Student: The target is a DUF6088 family protein from an unclassified Akkermansia.

Target sequence: MIYRIRGMGRGSVFSPLDFYDLGSRDAVASALKRLKQAGSIRHLARALYDFPKEDEVLGALDPELEVVIKALERRENMNIYPSEAYAAYGLGLTEQVPMNPVFVALRPMTVQCGVRTIKIRKAPVKILAIKSRVSMSVTQALKWIGPQQVNDDRISHLSLVLTEIQKAQLLKDIRYMPLNQHDVIRRIANVSR

Starting minibinder: MSIKEILEEFFEHYGSVVGSDEDLSLFLKAMQYLAKELKKALKKYDKEKALEVFKKAAKEVKKVLEKYSKKLDKLFEKEVEKVAKAVLEEVES

Modelled complex:
Amino acid sequence: MIYRIRGMGRGSVFSPLDFYDLGSRDAVASALKRLKQAGSIRHLARALYDFPKEDEVLGALDPELEVVIKALERRENMNIYPSEAYAAYGLGLTEQVPMNPVFVALRPMTVQCGVRTIKIRKAPVKILAIKSRVSMSVTQALKWIGPQQVNDDRISHLSLVLTEIQKAQLLKDIRYMPLNQHDVIRRIANVSR
Amino acid sequence: MSIKEILEEFFEHYGSVVGSDEDLSLFLKAMQYLAKELKKALKKYDKEKALEVFKKAAKEVKKVLEKYSKKLDKLFEKEVEKVAKAVLEEVES
Repeated sequence: MIYRIRGMGRGSVFSPLDFYDLGSRDAVASALKRLKQAGSIRHLARALYDFPKEDEVLGALDPELEVVIKALERRENMNIYPSEAYAAYGLGLTEQVPMNPVFVALRPMTVQCGVRTIKIRKAPVKILAIKSRVSMSVTQALKWIGPQQVNDDRISHLSLVLTEIQKAQLLKDIRYMPLNQHDVIRRIANVSR
Repeated sequence: MSIKEILEEFFEHYGSVVGSDEDLSLFLKAMQYLAKELKKALKKYDKEKALEVFKKAAKEVKKVLEKYSKKLDKLFEKEVEKVAKAVLEEVES
């Protein structure tokens, strides 16, 4: 187990599930408990650990949010998508980084990571039919901003940063999005008319 | 005002200046570290001496932030004194 964790590298995040090829559930749980007690790894949350990056002054650094989310996706066997202000931030619609990022997924949960709270809300099955992560980010950000608050500058920004493939996928996914977003979505995907 | 409340207020005002999720996480870690160091120093020394120890720790943390992000360095000097005030207020209450 420890060789696997060192091979994953500092900054890696994992759950017991990531080691079931090496032993039984009880053997993996006992080994993770021993490694935590020895200080080799850190317990982040229920069934979630990391091998932290170390700074000689600050000590153990917090893991990157994306790495935490990827570990949660593996543990839960579900996709986890940015939502609300975090979706808007990821699209460049705001420069403000949310302290307590919000996501959507099939099942809800809350994870405390240091001083930050990761909130995962349950999404309707209809919206989870969206396959493009960019399409999901767009509809989540538009829901948070409100379609009537989406000005021409925001539409132009999204039209500039999305690729032609992403715009095409956005139009394919439009059927799963709220109707009050559809005019804005078409404008993002077809700025030139 | 608690350290947590100060960090939340900082984030409210400076989230756009920080500019990335990684920089925000690093800055929050740095401020927590400094708060803990001042609390430790206040248990060991009088207020004047504890603030001298804190200033030394803050200088080392500034070097760390410069290594990881230039944006965080600009904010550091402005916020370090707020951390010290918050810790002193919490200890005195």

Tutor: All the structures and binding effects here are predictions from computer models, not measurements.

Student: In Asp21Glu + Ser25Phe + Leu26Asn, the binder's Asp21 starts out salt-bridged to target Arg116 and touching Leu65 and Tyr89. Ser25 hydrogen-bonds to that arginine, and Leu26 grazes target Leu58 and Leu61. Is binding expected to rise or fall?

Tutor: Fall, most likely, and steeply. No reliable complex emerges. Glutamate keeps the charge but reaches farther, and phenylalanine has no hydroxyl, so the hold on Arg116 may suffer twice.

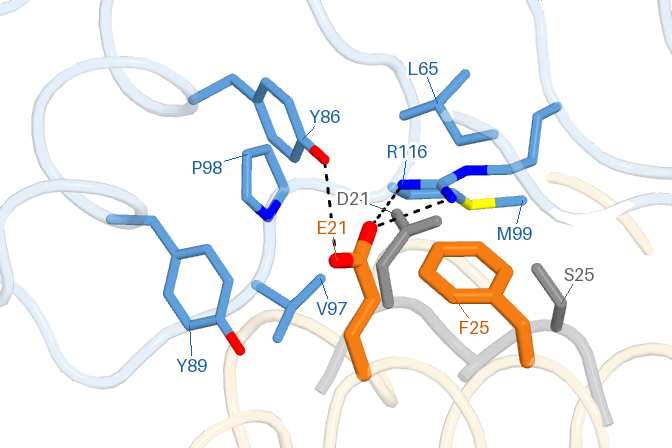
Asp21Glu and Ser25Phe near target Leu65, Tyr89 and Arg116, with old side chains gray, new ones orange and target residues blue. These views use one predicted model apiece and draw its polar contacts as dashes; the text goes by what most predictions agree on, which may be fewer bonds.

Student: The parent's Leu7 and Leu28 touch target Val115, with Leu28 also against Arg116. Lys29 bonds to the target's Ala60 backbone, near the positive Arg42. Does Leu7Phe + Leu28Tyr + Lys29Met weaken or strengthen predicted binding?

Tutor: It weakens predicted binding. Met29 meets target Leu61 and Asp62 but loses the hydrogen bond. Tyr28 trades Arg116 for Met99, and Phe7 finds no consistent partner. The rings may fit poorly where the leucines sat.

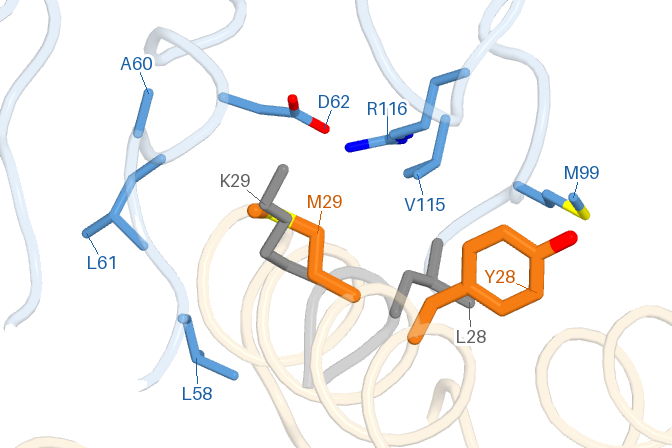
Lys29Met and Leu28Tyr with target Ala60, Leu61, Asp62, Met99, Val115 and Arg116.

Student: Binder Glu12 bonds through its backbone to target Gln96, and Ser16 rests against Glu95 and Gln96. Might Glu12Lys + Ser16Ala be expected to bind more poorly?

Tutor: No, predicted binding is similar, and the parent stays. Lys12 keeps the backbone bond, which may explain why reversing the charge is tolerated. Ala16 still touches Glu95.

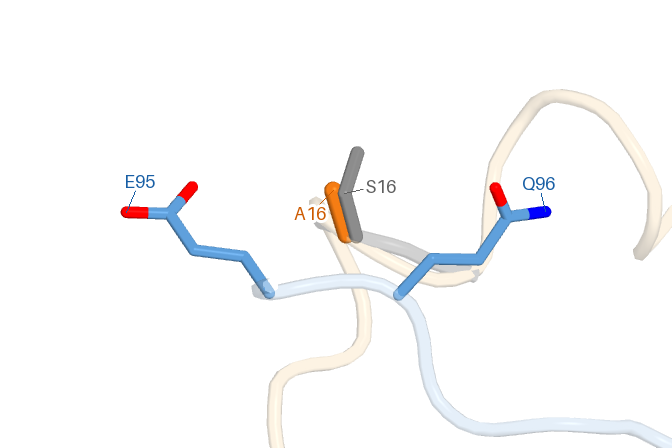
Ser16Ala beside target Glu95 and Gln96.

Student: What does Gly15Asn + Asp21Gln + Ala30Trp do? Besides the Asp21 salt bridge, it involves Gly15, which skims target Glu95, Gln96 and Val97, and Ala30, which sits against target Leu58.

Tutor: Predicted binding becomes weaker, with no dependable placement of the binder. Glutamine cannot form the salt bridge, and the other two mutations add bulk close to the target. Any of them could be responsible.

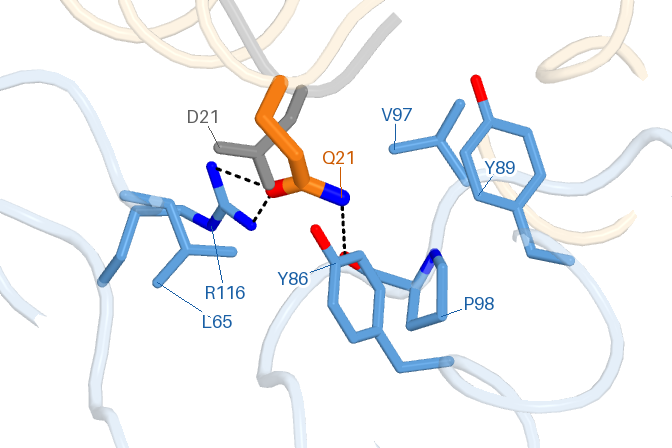
Asp21Gln near target Leu65, Tyr89 and Arg116.

Student: In the binder's loop, Gly19 makes a backbone bond to target Tyr89, and Ser20 brushes Tyr89 and Val97. Ser25 bonds to Arg116. Keep or cut Gly19Met + Ser20Ala + Ser25Ile?

Tutor: Cut; modelled binding worsens. Both loop residues now only graze the target. Ile25 lies against target Asp62 and Arg116, and a nonpolar side chain probably suits those charged neighbors less than a hydroxyl does.

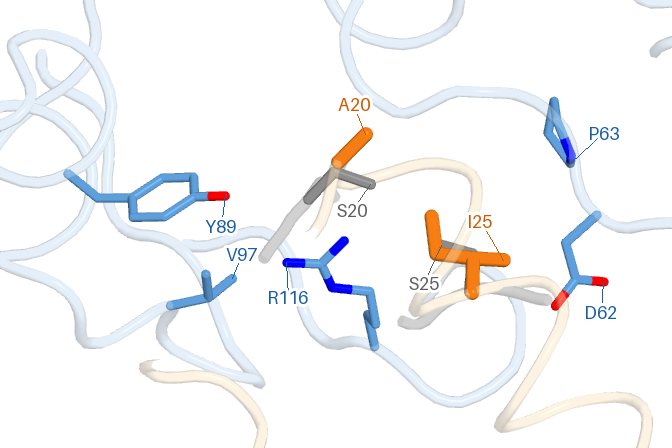
Ser25Ile and Ser20Ala with target Asp62, Tyr89, Val97 and Arg116.

Student: Is Ser16Val + Glu22Arg + Ala30Arg predicted to be a weaker or stronger partner? Binder Glu22 touches the like-charged target Glu64, while Ser16 meets Glu95 and Gln96, and Ala30 meets Leu58.

Tutor: Much weaker, the prediction says, and the bound arrangement is uncertain. Arg22 could complement Glu64 in principle, but Arg30 brings a long, charged side chain to a hydrophobic contact, which may outweigh any benefit.

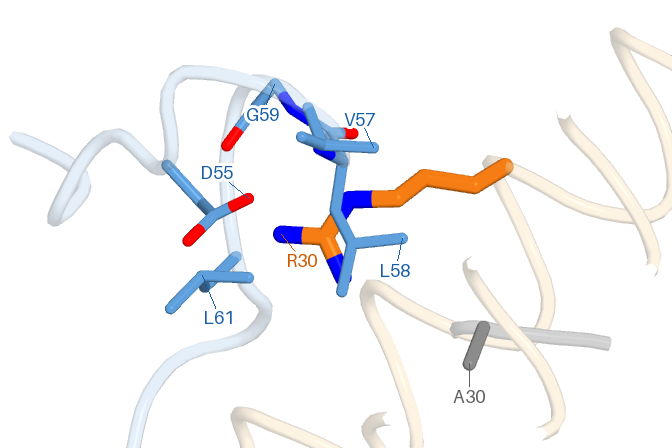
Ala30Arg, overlaid on the parent's pose, near target Val57, Leu58 and Leu61.

Student: Binder Ser25 and Leu28 both contact target Arg116, and Leu28 also meets Val115. Would Ser25Asp + Leu28Trp be expected to raise or lower binding?

Tutor: Lower it, most likely. Aspartate beside arginine sounds attractive, but there is no trustworthy complex to show them pairing. Tryptophan may be too large here, as tyrosine may have been.

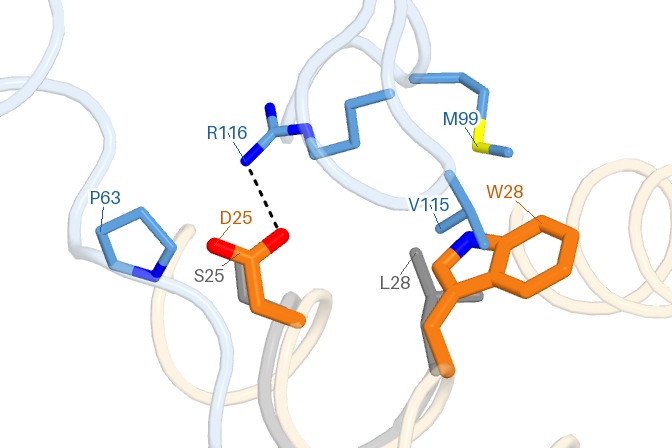
Leu28Trp and Ser25Asp near target Met99, Val115 and Arg116.

Student: The parent's Phe11 covers target Val97, Pro98 and Met99, Leu24 also touches Val97, and Gly19 bonds to Tyr89. Does Phe11Arg + Gly19Ala + Leu24Ile strengthen or weaken modelled binding?

Tutor: It is predicted to weaken it. The binder has no well-defined position, so contacts cannot explain why. Both designs replacing Gly19 fare worse, perhaps because the loop benefits from glycine's flexibility, though neither isolates it.

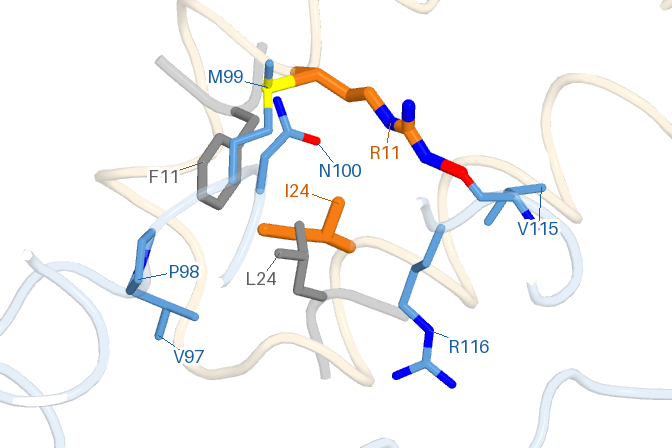
Phe11Arg and Leu24Ile near target Val97, Pro98, Met99 and Val115.

Student: Phe11Lys + Glu89Lys + Val91Ala replaces that same ring, plus two residues in the binder's fourth helix that have no regular target contact. Might it be expected to bind more poorly?

Tutor: No, computed binding is about the same, so the parent remains. Lys11 touches only target Met99, which binder Leu24 and Leu28 now reach too, while positions 89 and 91 stay uninvolved. The ring seems dispensable, perhaps because the leucines compensate.

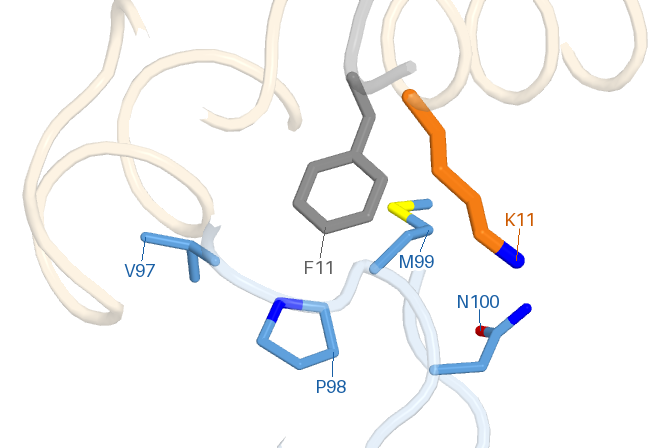
Phe11Lys beside target Val97, Pro98 and Met99.

Student: And what follows from Phe11Lys + Ser16Asp + Ala30Ile? The serine lies against target Glu95 and Gln96, and the alanine against Leu58.

Tutor: Binding is expected to become weaker, and no convincing complex forms. Lys11 is tolerated in the previous design, so suspicion falls on the others. Asp16 could repel Glu95, and Ile30 could crowd Leu58.

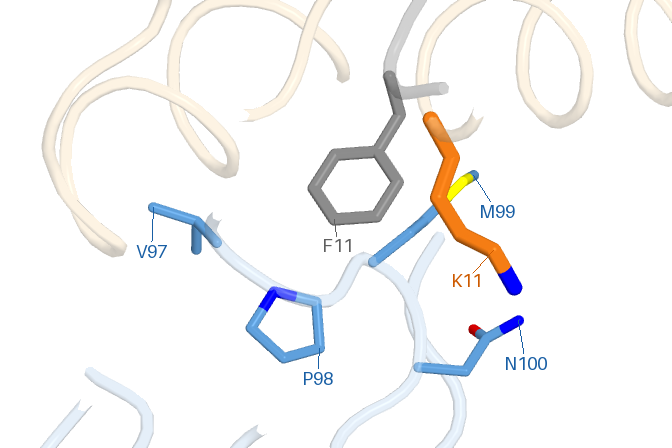
Phe11Lys with target Val97, Pro98, Met99 and Asn100.

Student: Phe11Gly + Glu22Asn removes the ring over target Val97, Pro98 and Met99, and the charge next to target Glu64. Keep, cut or indifferent?

Tutor: Keep; predicted binding improves, and this becomes the parent. Gly11 hardly contacts the target, but binder Gly15 gains a backbone-to-backbone hydrogen bond with Val97. Binder Leu26 reaches Leu61 and Leu28 reaches Met99, although Gly19 loses its bond. Asn22 still touches Glu64. Closer approach of the first helix and relief of repulsion could both contribute.

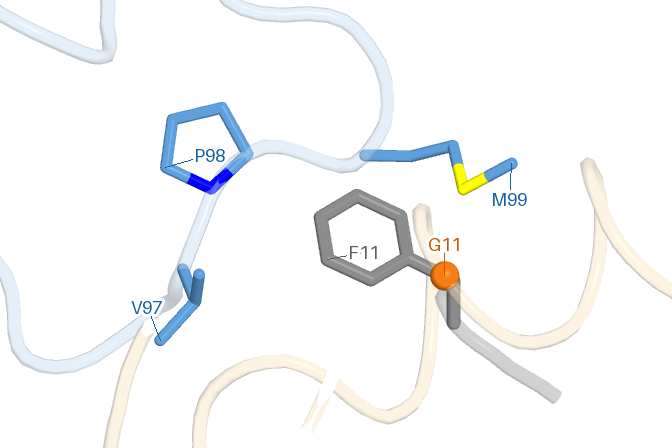
Phe11Gly beside target Val97, Pro98 and Met99.

Student: Binder Leu7 touches target Val115, and Tyr33 lies across target Val57 and Leu58. Is Leu7Val + Tyr33Ile expected to be a stronger or weaker partner than the new parent?

Tutor: Weaker, by the prediction. Val7 retains Val115, while Ile33 keeps only Leu58, and binder Ala30 loses its contact there. Both new residues branch near the backbone, which helices tend to disfavor, but the contacts alone don't settle the cause.

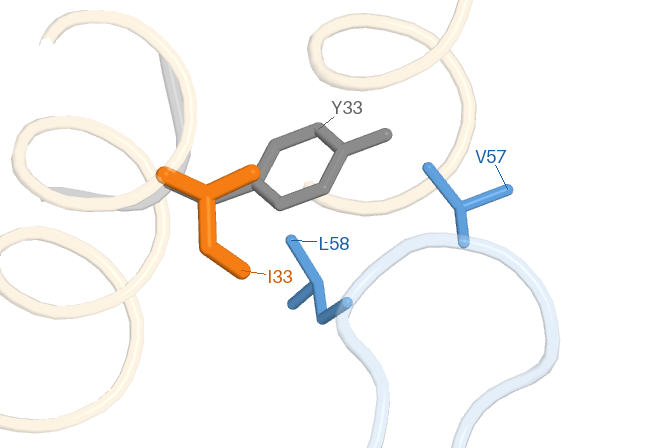
Tyr33Ile beside target Val57 and Leu58.

Student: The parent's Glu8 and Gly11 only brush the target around Met99, and Lys29 bonds to the Ala60 backbone. Would Glu8Tyr + Gly11Phe + Lys29Arg be predicted to raise or lower binding?

Tutor: Lower it, most likely. Tyr8 bonds to target Asn100, Phe11 regains its old contacts, and Arg29 keeps the Ala60 bond. Yet the bond between binder Gly15 and target Val97 disappears, which fits the idea that the ring holds those backbones apart.

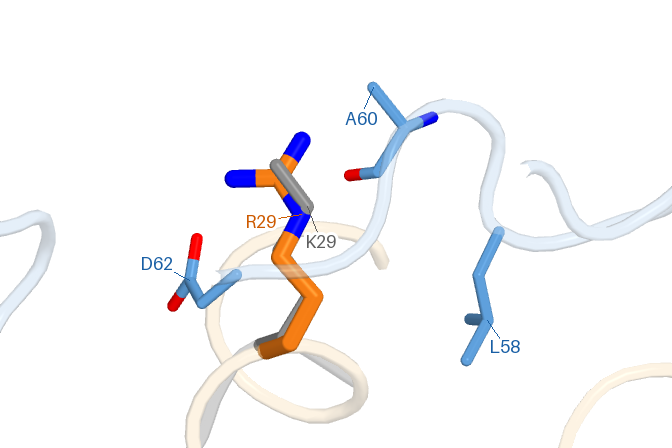
Lys29Arg near target Leu58, Ala60 and Asp62.

Student: Does Lys29Gln + Tyr33His + Asp73Ala weaken or strengthen predicted binding? Lys29 bonds to target Ala60 near Arg42, Tyr33 covers Val57 and Leu58, and Asp73 has no lasting target contact.

Tutor: It strengthens modelled binding, and all three carry forward. Gln29 bonds to the backbones of target Ala60 and Asp62 and touches Leu61. A neutral amide plausibly suits this loop, offering hydrogen bonds that methionine cannot, without a positive charge near Arg42. His33 keeps only Leu58, as isoleucine did, so covering Val57 from here seems optional. Ala73 remains uninvolved, and no mutation can be credited alone.

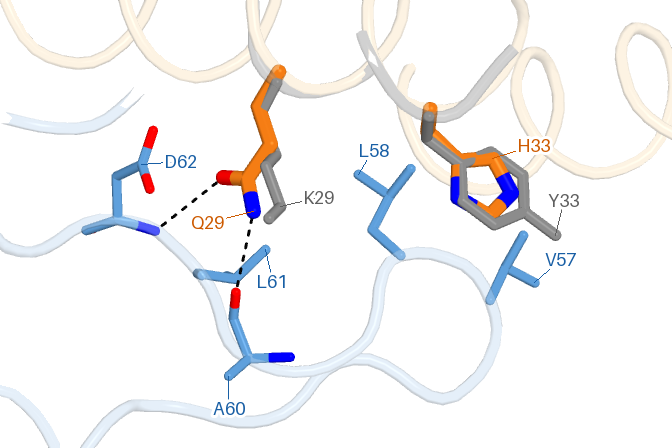
Lys29Gln and Tyr33His with target Val57, Leu58, Ala60, Leu61 and Asp62.

Student: Binder Val18 grazes target Val97, Leu28 now contacts Met99, Val115 and Arg116, and Val64 meets Asp55, Val57 and Leu58. Might Val18Leu + Leu28Asn + Val64Tyr be expected to bind more poorly?

Tutor: Yes, far poorer binding is expected. Tyr64 adds a hydrogen bond to Asp55, but Leu18 loses touch with the target and Asn28 loses Arg116. That arginine's hydrogen bonds to binder Ser25 and to the Asp21 backbone vanish, as does Gly15's bond to Val97. A polar residue at 28 or extra bulk at 64 may unsettle the whole fit.

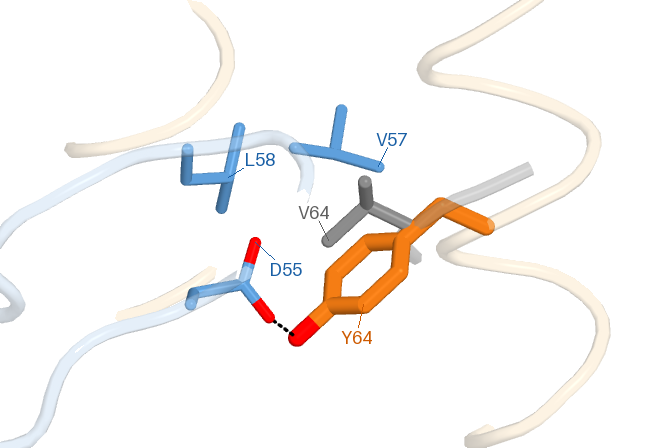
Val64Tyr beside target Asp55, Val57 and Leu58.

Student: What consequence does Ile3Val + Ser16Ala + Tyr68Arg have? Ile3 has no consistent target contact, Ser16 touches target Gln96, and Tyr68 skims target Asp55 and Leu61.

Tutor: Predicted binding becomes stronger, and this design replaces the parent. Ala16 keeps Gln96, neither Val3 nor Arg68 reliably touches the target, and binder Ala30 regains Leu58. Those contacts explain little. Alanine may steady the helix, though Ser16Ala brought no net gain alongside Glu12Lys.

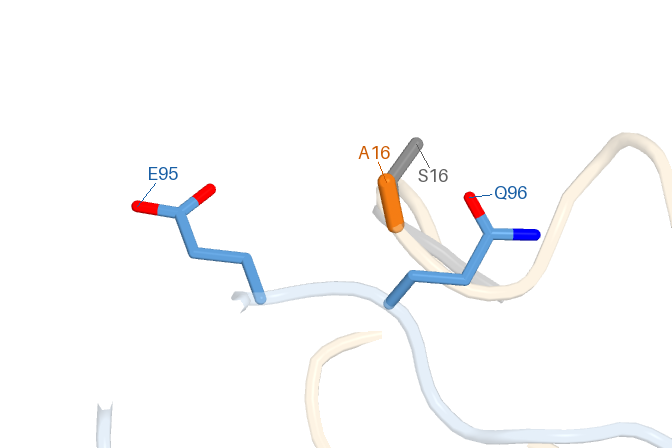
Ser16Ala next to target Glu95 and Gln96.

Student: Which design is best overall?

Tutor: That one, with a confidently modelled interface and far better predicted binding than the start. It carries Ile3Val + Phe11Gly + Ser16Ala + Glu22Asn + Lys29Gln + Tyr33His + Tyr68Arg + Asp73Ala.

Final sequence: MSVKEILEEFGEHYGAVVGSDNDLSLFLQAMQHLAKELKKALKKYDKEKALEVFKKAAKEVKKVLEKRSKKLAKLFEKEVEKVAKAVLEEVES

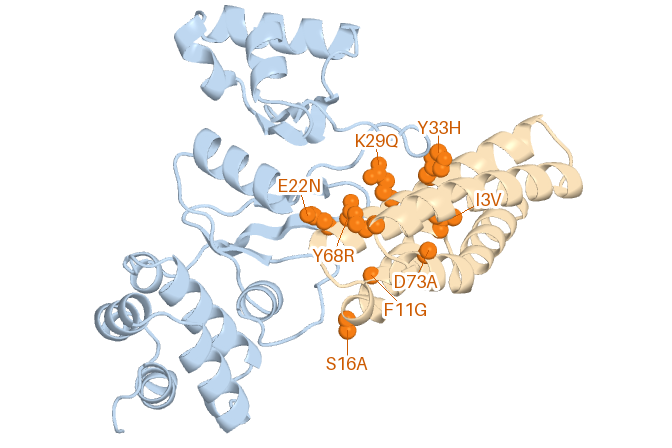
The whole final complex, with the target pale blue, the binder pale orange and side chains that differ from the start as orange spheres.

Student: So what does this target want from a binder?

Tutor: The predictions favor a second helix that surrounds target Arg116 with a short acid at binder position 21, a small hydroxyl at 25 and leucine at 28, which also reaches target Met99 and Val115. They favor neutral amides at 22, beside target Glu64, and at 29, where glutamine bonds to the loop backbone.

In the first helix, they favor glycines at 11 and 15 and alanine at 16, apparently letting the binder's backbone meet target Gln96 and Val97. Binder Leu24 also covers Val97, while the target's Val57 and Leu58 patch takes compact nonpolar residues, binder Ala30, Val61 and Val64, with His33 alongside.

Since the mutations always come in groups, the cautions are inferences. The predictions argue against replacing binder Gly19, Asp21, Ser25 or Leu28, enlarging Ala30, or restoring the ring at 11. They also suggest avoiding like charges across the interface, and added bulk that gains a local contact at the cost of established hydrogen bonds.